# Nanobody variants against an AbiEi antitoxin domain protein

The target is a bacterial protein annotated as "transcriptional regulator AbiEi antitoxin N-terminal domain-containing protein".

Target sequence: MKRFDILDLLVKQGNGYLCTSQALKHGVSKPTMAHYVRKRNMERVAHGVYLAEDAWPDTLYQLHLSNSRVIFSHETALMLHGLTEREPHTAYVTVCAGYNASHLRKQGVQVYQDNPNTYQVGIVNVKTFFGNTVLAYDMERTICDIIRSKKTMDIQVFRYAMREYMMNTHKNLLQLAKYARLFHIEPMVRLYTEVLL

Starting nanobody, numbered sequentially along the chain: QVQLQESGGGLVQPGGSLRLSCAASGFTLRKYAMSWVRQAPGEGREWVSDIMIEDGSTFYADSVKGRFTIARDNVKNTLYLLMDSLKSDDTAVYYCARPWSQRKSHGVDASHWGQGTQVTVSS

Here is the predicted structure of the unmutated complex.
Amino acid sequence: MKRFDILDLLVKQGNGYLCTSQALKHGVSKPTMAHYVRKRNMERVAHGVYLAEDAWPDTLYQLHLSNSRVIFSHETALMLHGLTEREPHTAYVTVCAGYNASHLRKQGVQVYQDNPNTYQVGIVNVKTFFGNTVLAYDMERTICDIIRSKKTMDIQVFRYAMREYMMNTHKNLLQLAKYARLFHIEPMVRLYTEVLL
Amino acid sequence: QVQLQESGGGLVQPGGSLRLSCAASGFTLRKYAMSWVRQAPGEGREWVSDIMIEDGSTFYADSVKGRFTIARDNVKNTLYLLMDSLKSDDTAVYYCARPWSQRKSHGVDASHWGQGTQVTVSS
Repeated sequence: MKRFDILDLLVKQGNGYLCTSQALKHGVSKPTMAHYVRKRNMERVAHGVYLAEDAWPDTLYQLHLSNSRVIFSHETALMLHGLTEREPHTAYVTVCAGYNASHLRKQGVQVYQDNPNTYQVGIVNVKTFFGNTVLAYDMERTICDIIRSKKTMDIQVFRYAMREYMMNTHKNLLQLAKYARLFHIEPMVRLYTEVLL
Repeated sequence: QVQLQESGGGLVQPGGSLRLSCAASGFTLRKYAMSWVRQAPGEGREWVSDIMIEDGSTFYADSVKGRFTIARDNVKNTLYLLMDSLKSDDTAVYYCARPWSQRKSHGVDASHWGQGTQVTVSS
């Protein structure tokens, strides 16, 4: 199989995106990658991330591709799960405590930190508006996150998210209770689930 | 490397007009939502205008609606802000920005910024 045929396949599978790391995993060298990017007139959108000339950019997916330790959370997770009417004007992410997020904050990303024991809890694959798969916390973890951050959230965004979650046919109240125990917020979660149901 | 370079600022009398330009390099301008944001001396950043990719819709802050026009030239890869009927309150550094949101940003947060161009409206 020709090297460009492999890269063409990766671009198609990636909805127009091509990562240097993916190319390397398929045995394509960095010089070959550079030649391909030039011949296909691809746009470099982040370090090691390229976009096809005729493809539309997806800024959340670009952030995901260039930052493997980032999980979309809070307002961004609400949007990805359809639990808010407002599009966040920045990306909201969570990283593990101790991760150096200065580059994200310089880009205007709102960064939350979580301890190592809970950082990985509730991570799921979610589709962006453009159909690309990113990592976000599931609905139940997101509800716990916004309860824990309630004092810093817009109250209208918070209230809408709680109501929409309780009406969601895919909600999992047993899982919500498990997360509430893990984060030591059982009374607050119980208040909202018992009152709003 | 994504770069945004503003130009076209200057000193103008009240009621005057200016055209700001933002030359984009390192990305295809038409593919991204773009914003103008301004900062008056001693104040925070204020959103001025957006142009969105989904339908090319334009949006304006109430303070500039009817007086300012955002536009882009895809051939030159350049964003514009056409400013008419300028007032002293329009005095600020104007920034070209590529917002995080590709739909109805209206915010002052962006992934990339230009250096800014000074607009001064004084009699």

All structures and binding effects here are computed estimates that await experimental confirmation.

## Across the three binding loops

Trial 1 makes E54I in the binder's CDR2 loop. The starting design, our first incumbent, cannot be placed reliably on the target, so the contacts of Glu54 are unknown. The binder bearing E54I is predicted to stick worse than the incumbent. Its placement is also uncertain, leaving no structural account of this swap from acid to hydrocarbon.

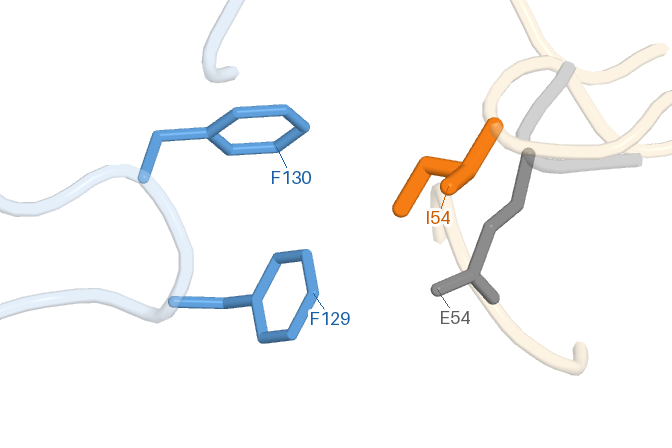
E54I near target Phe129 and Phe130, with the old side chain gray, the new one orange and target residues blue. Here and below, any dashes link polar atoms that lie close in one sampled model; the discussion ignores those that don't recur across predictions.

Trial 2 makes K31Y in CDR1, replacing a flexible, positive side chain with an aromatic one. The predicted binding outcome, compared with the incumbent, is a loss. Neither model is dependable enough to show why.

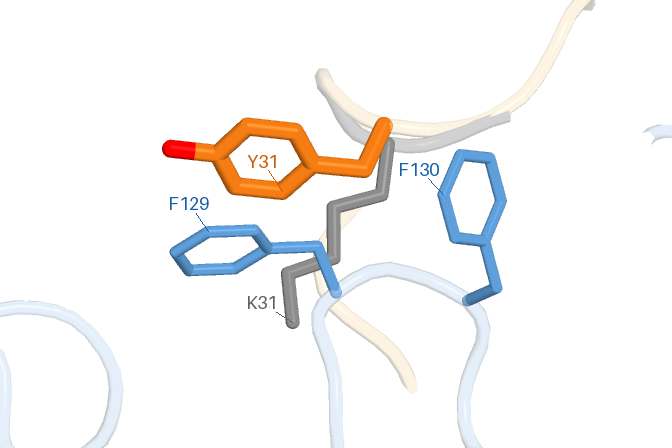
K31Y near target Phe129 and Phe130, with the old binder laid onto the new pose.

Trial 3 makes W100F in CDR3, shrinking the ring system and removing its hydrogen-bond donor. Modelled target engagement is reduced relative to the incumbent. Again, there are no trustworthy contacts to compare.

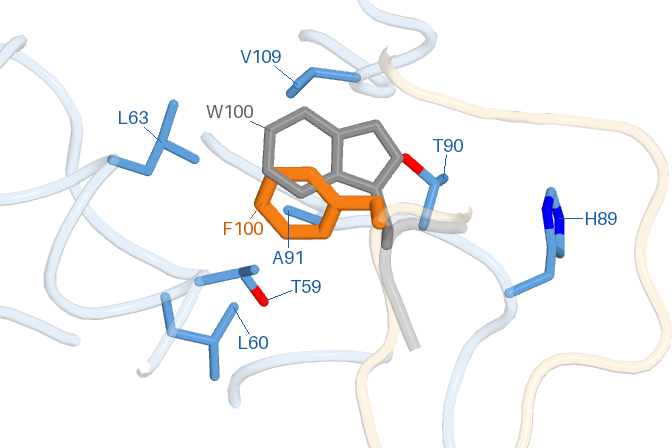
W100F among target residues including Thr59, Leu63, Thr90 and Val109.

Trial 4 makes T28S in CDR1, removing a methyl group but keeping the hydroxyl. The variant is expected to bind about as well as the incumbent. Its position remains unresolved, and the starting design stays.

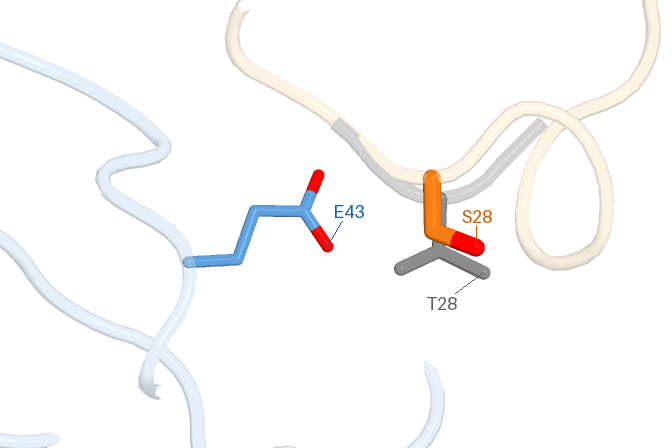
T28S beside target Glu43.

Trial 5 combines E54I with R103F and K104F in CDR3, turning three charged residues with unknown partners into hydrophobic ones. This binder is predicted to stick better and becomes the incumbent.

The complex now has a well-defined arrangement. Binder Phe103 rests against target Glu87, Phe129 and Phe130, and both new phenylalanines form backbone hydrogen bonds to Glu87. Binder Ile54 has no consistent partner. Burying aromatic rings together plausibly helps, though this trial cannot divide the credit among its edits.

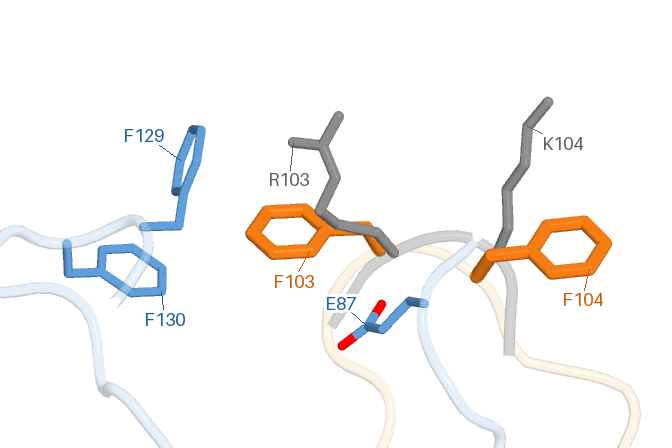
R103F and K104F with target Glu87, Phe129 and Phe130.

Trial 6 combines R30V and Y32K in CDR1 with D109Y in CDR3. In the incumbent, Arg30 grazes target Trp56, Tyr32 lies against target Pro57, and Asp109 both contacts and hydrogen-bonds to target His89. The computed binding outcome is a large loss, and the edits are dropped. The variant has no reliable placement. Losing the ring against proline or adding bulk at 109 could be responsible, but the effects cannot be separated.

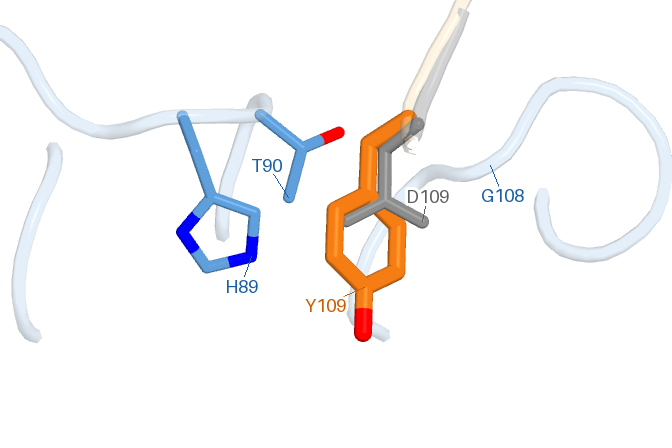
D109Y near target His89, Thr90 and Gly108, with the variant laid onto the earlier design's pose.

## Along CDR3

Trial 7 makes W100Y. Binder Trp100 nestles among target Thr59, Leu63, Thr90 and Val109. Its backbone hydrogen-bonds to Thr59, and it also bonds to the backbone of target Gln107. Predicted engagement is sharply reduced, so tryptophan stays. The variant cannot be positioned with confidence, suggesting that tyrosine does not reproduce the broad surface and donor geometry of tryptophan's indole ring.

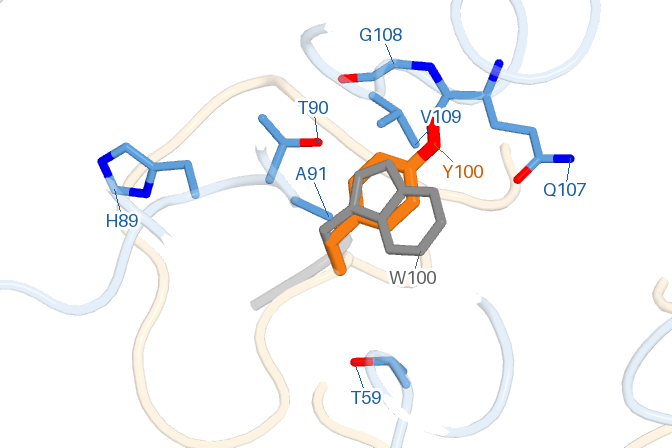
W100Y with target residues including Thr59, Thr90, Gln107 and Val109.

Trial 8 makes S111Q, lengthening a binder side chain that only brushes target Gln107. The variant is expected to bind far better and becomes the incumbent.

Gln111 makes the same glancing contact, and the differences lie elsewhere. Binder Tyr32 gains a hydrogen bond to target Glu43, and binder Ser101 settles against target His89. Binder Thr28, Lys31 and Ser101 lose hydrogen bonds to target Glu43, Ala52 and Pro88, respectively. The binder may seat itself differently, but the local contact does not explain so large a gain.

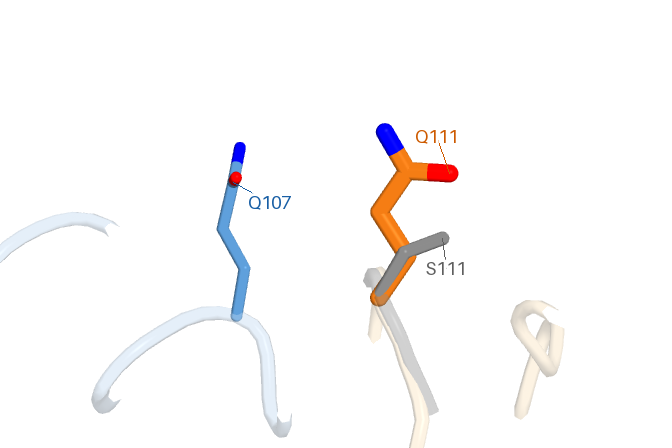
S111Q beside target Gln107.

Trial 9 makes Q102E. Binder Gln102 lies against target Thr59 and Phe130, hydrogen-bonding to the backbones of Pro57 and Thr59 and to the Thr59 side chain. Its own backbone bonds to target Glu87. The binder bearing Q102E is predicted to stick far worse than the incumbent, and no dependable pose emerges. Glutamate has nearly the same shape, but its charged side chain cannot donate hydrogen bonds, so it probably breaks this network while being costly to bury.

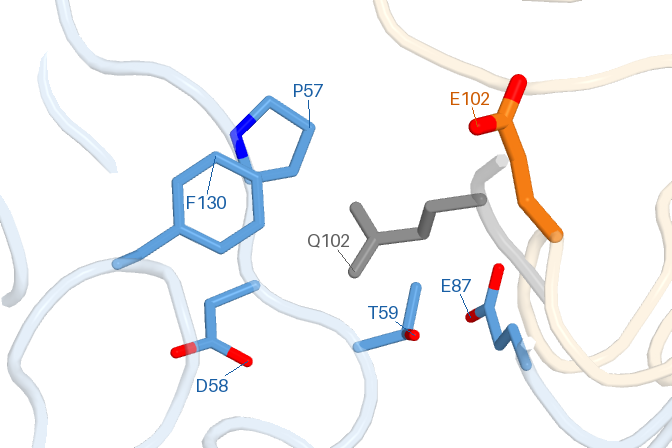
Q102E near target Pro57, Asp58, Thr59, Glu87 and Phe130, with the variant laid onto the earlier design's pose.

Trial 10 makes S105P, at a serine in marginal contact with target His89. Against the incumbent, the predicted binding outcome is a large loss. Pro105 gains a backbone hydrogen bond to His89, and some contacts appear elsewhere. However, binder Phe103 loses its packing against target Glu87, Phe104 its backbone bond to that residue, and Asp109 its bond to His89. Proline restricts backbone angles and may distort the neighbouring stretch of loop.

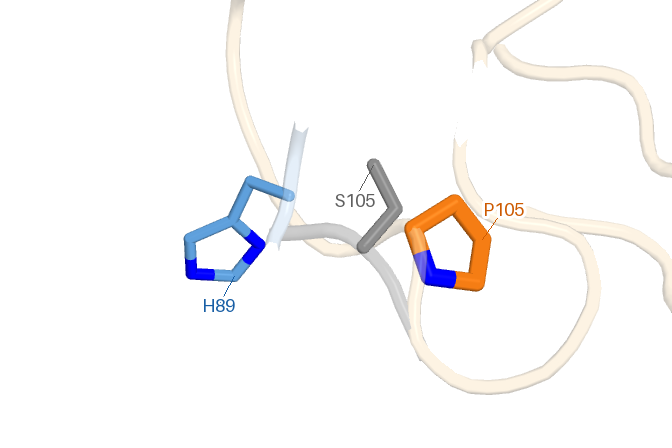
S105P beside target His89.

Trial 11 makes D109S, removing the carboxylate of a residue that touches and hydrogen-bonds to target His89. Modelled engagement improves, and this variant becomes the incumbent. Ser109 only skims target His89, Thr90 and Gly108, while binder Lys31 regains its bond to the backbone of target Ala52. Perhaps aspartate's hydrogen bond does not repay the cost of stripping water from its charge, making a small neutral residue the better fit.

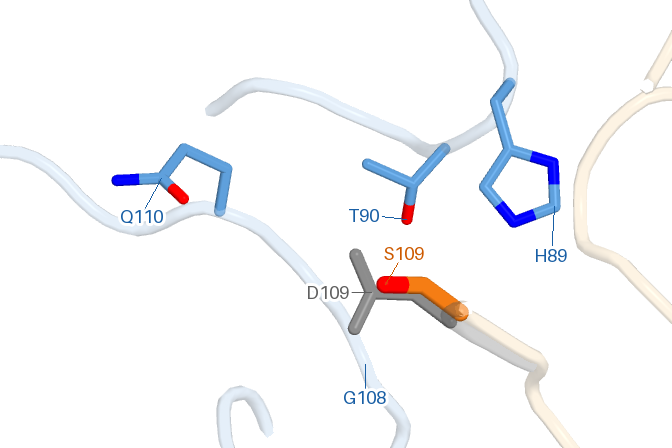
D109S with target His89, Thr90, Gly108 and Gln110.

## The N-terminal half of CDR3

Trial 12 makes S101E. Binder Ser101 sits against target Glu87 and His89 and bonds to the His89 backbone. The variant is expected to bind far worse and is set aside. Yet Glu101 touches target Glu87, Pro88 and His89 and hydrogen-bonds to His89, while binder Trp100 and Gln111 also gain contacts. Repulsion from the acidic Glu87 may outweigh them all: added contacts need not be favorable ones.

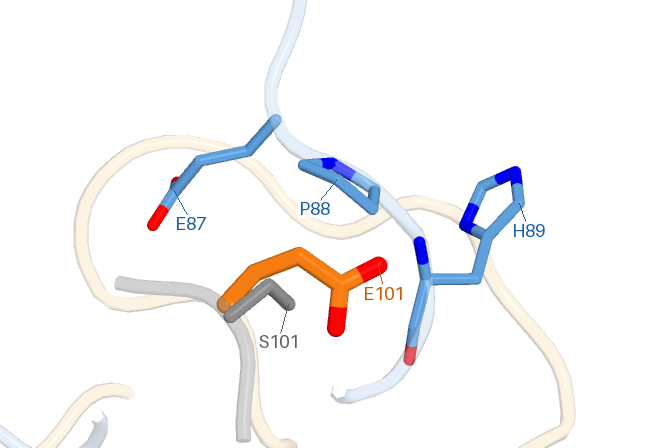
S101E with target Glu87, Pro88 and His89.

Trial 13 combines W100F, Q102L and F104Y. Binder Trp100 and Gln102 hold their hydrogen-bond networks around target Thr59, while Phe104 leans on target Arg86 and bonds through its backbone to Glu87. The edited binder is predicted to stick far worse than the incumbent.

All three replacements still pack against the target. However, Phe100 lacks the bond to the target's Gln107 backbone, Leu102 makes none of glutamine's hydrogen bonds, and Tyr104 loses the bond to Glu87. Packing seems a poor substitute for these polar links, although no single edit can be blamed.

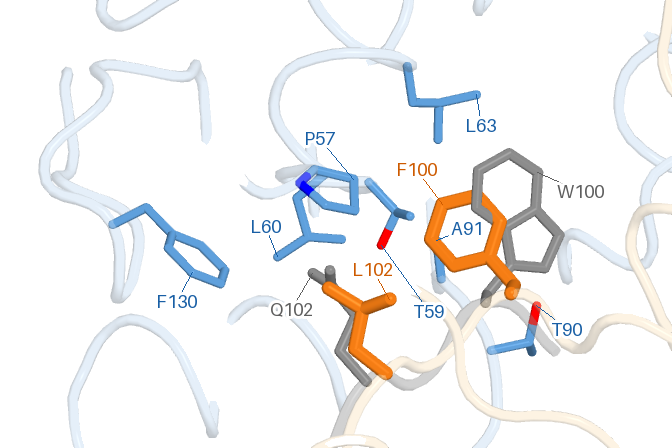
W100F and Q102L with target residues including Pro57, Thr59, Leu63, Thr90 and Phe130.

Trial 14 makes W100N, removing the indole that lies among target Thr59, Leu63, Thr90, Gln107 and Val109. The computed binding outcome is a large loss against the incumbent, and the placement becomes uncertain. Asparagine can donate a hydrogen bond but is probably too small and polar for this site. Like phenylalanine and tyrosine, it offers only part of what tryptophan supplies.

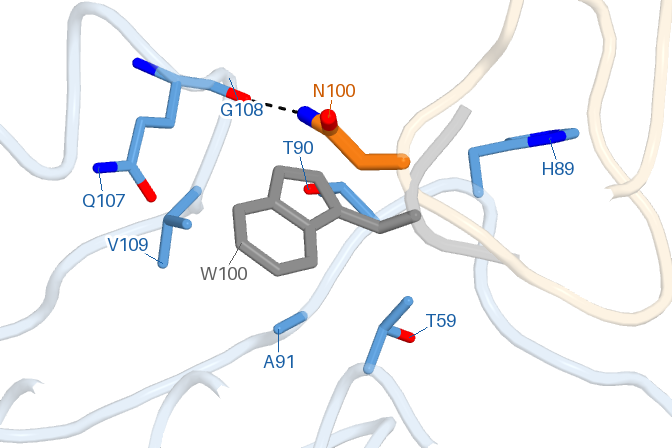
W100N with target residues including Thr59, Thr90, Gln107 and Val109.

## The middle of CDR3 and neighbouring CDR2

Trial 15 makes G107N, adding a side chain where binder Gly107 lightly meets target His89. Predicted engagement is reduced, so glycine stays. Asn107 makes similarly faint contact. Binder Trp100 loses packing against target Gln107, and binder Ser101 trades packing against His89 for a bond to the target's Pro88 backbone. Glycine may permit a loop shape that seats these residues better.

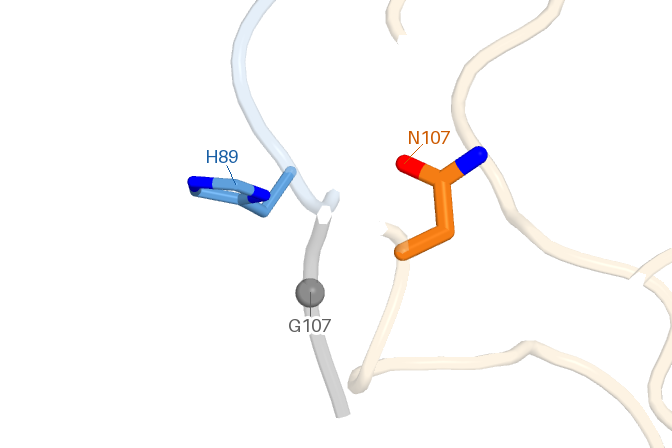
G107N beside target His89.

Trial 16 makes I53G in CDR2, deleting a side chain that rests on target Trp56. The variant is expected to bind better and becomes the incumbent. Gly53 scarcely reaches Trp56, but binder Ile54 now packs against target Phe130. Less bulk or a freer backbone at 53 may let its neighbour move in.

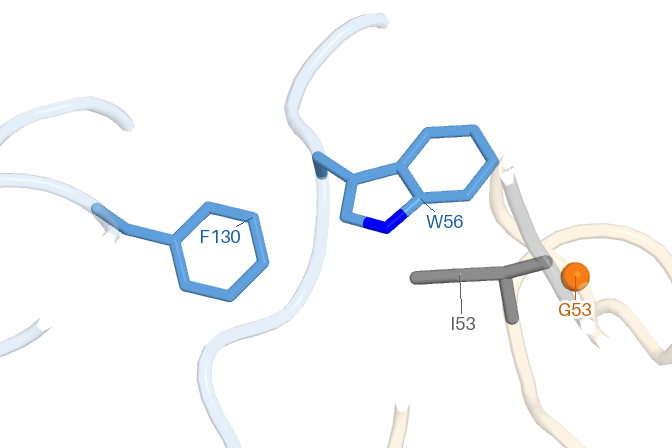
I53G with target Trp56 and Phe130.

Trial 17 makes F103R, restoring the starting residue where binder Phe103 meets target Glu87, Phe129 and Phe130. This binder is predicted to stick far worse, and the incumbent stands. Arg103 forms a salt bridge with Glu87 and still touches Phe129, but loses Phe130 and the backbone bond to Glu87. Binder Gln102 also loses its hydrogen bonds to target Thr59. New charge pairs, including binder Lys31 with target Glu43, apparently cannot compensate. This single edit supports a role for Phe103 in the gain of trial 5.

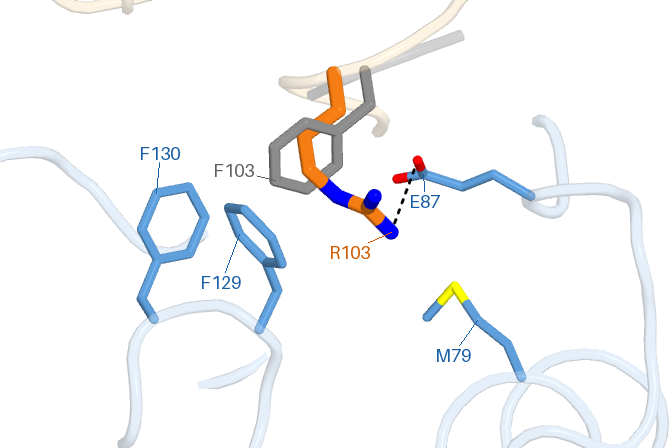
F103R with target Met79, Glu87, Phe129 and Phe130.

## The whole interface

The best design in the series comes from trial 16. It carries I53G, E54I, R103F, K104F, D109S and S111Q, has a confidently modelled interface, and is predicted to bind far better than the start.

Final sequence: QVQLQESGGGLVQPGGSLRLSCAASGFTLRKYAMSWVRQAPGEGREWVSDIMGIDGSTFYADSVKGRFTIARDNVKNTLYLLMDSLKSDDTAVYYCARPWSQFFSHGVSAQHWGQGTQVTVSS

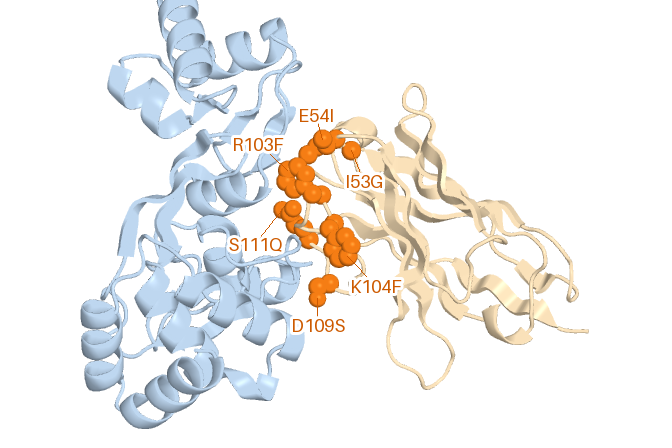
The final complex, with the target pale blue, the binder pale orange and side chains that differ from the start as orange spheres.

The predictions favor an interface carried by binder positions 100 to 104. They prefer tryptophan at 100 for broad packing plus a hydrogen bond, small neutral serine at 101, glutamine's amide at 102, and phenylalanine at 103 against target Phe129 and Phe130. Phe104 joins its neighbours in backbone bonding to target Glu87, though its side chain is never tested alone. Binder Arg30, Lys31, Tyr32 and Ile54 add support around target Trp56 and Pro57.

At the margins, the models favor glycine at 53 and 107, serine at 109 and, for unclear reasons, glutamine at 111. They disfavor acids at 101 and 102, smaller residues at 100, arginine at 103 and proline at 105, even when the replacement brings a new hydrogen bond or salt bridge.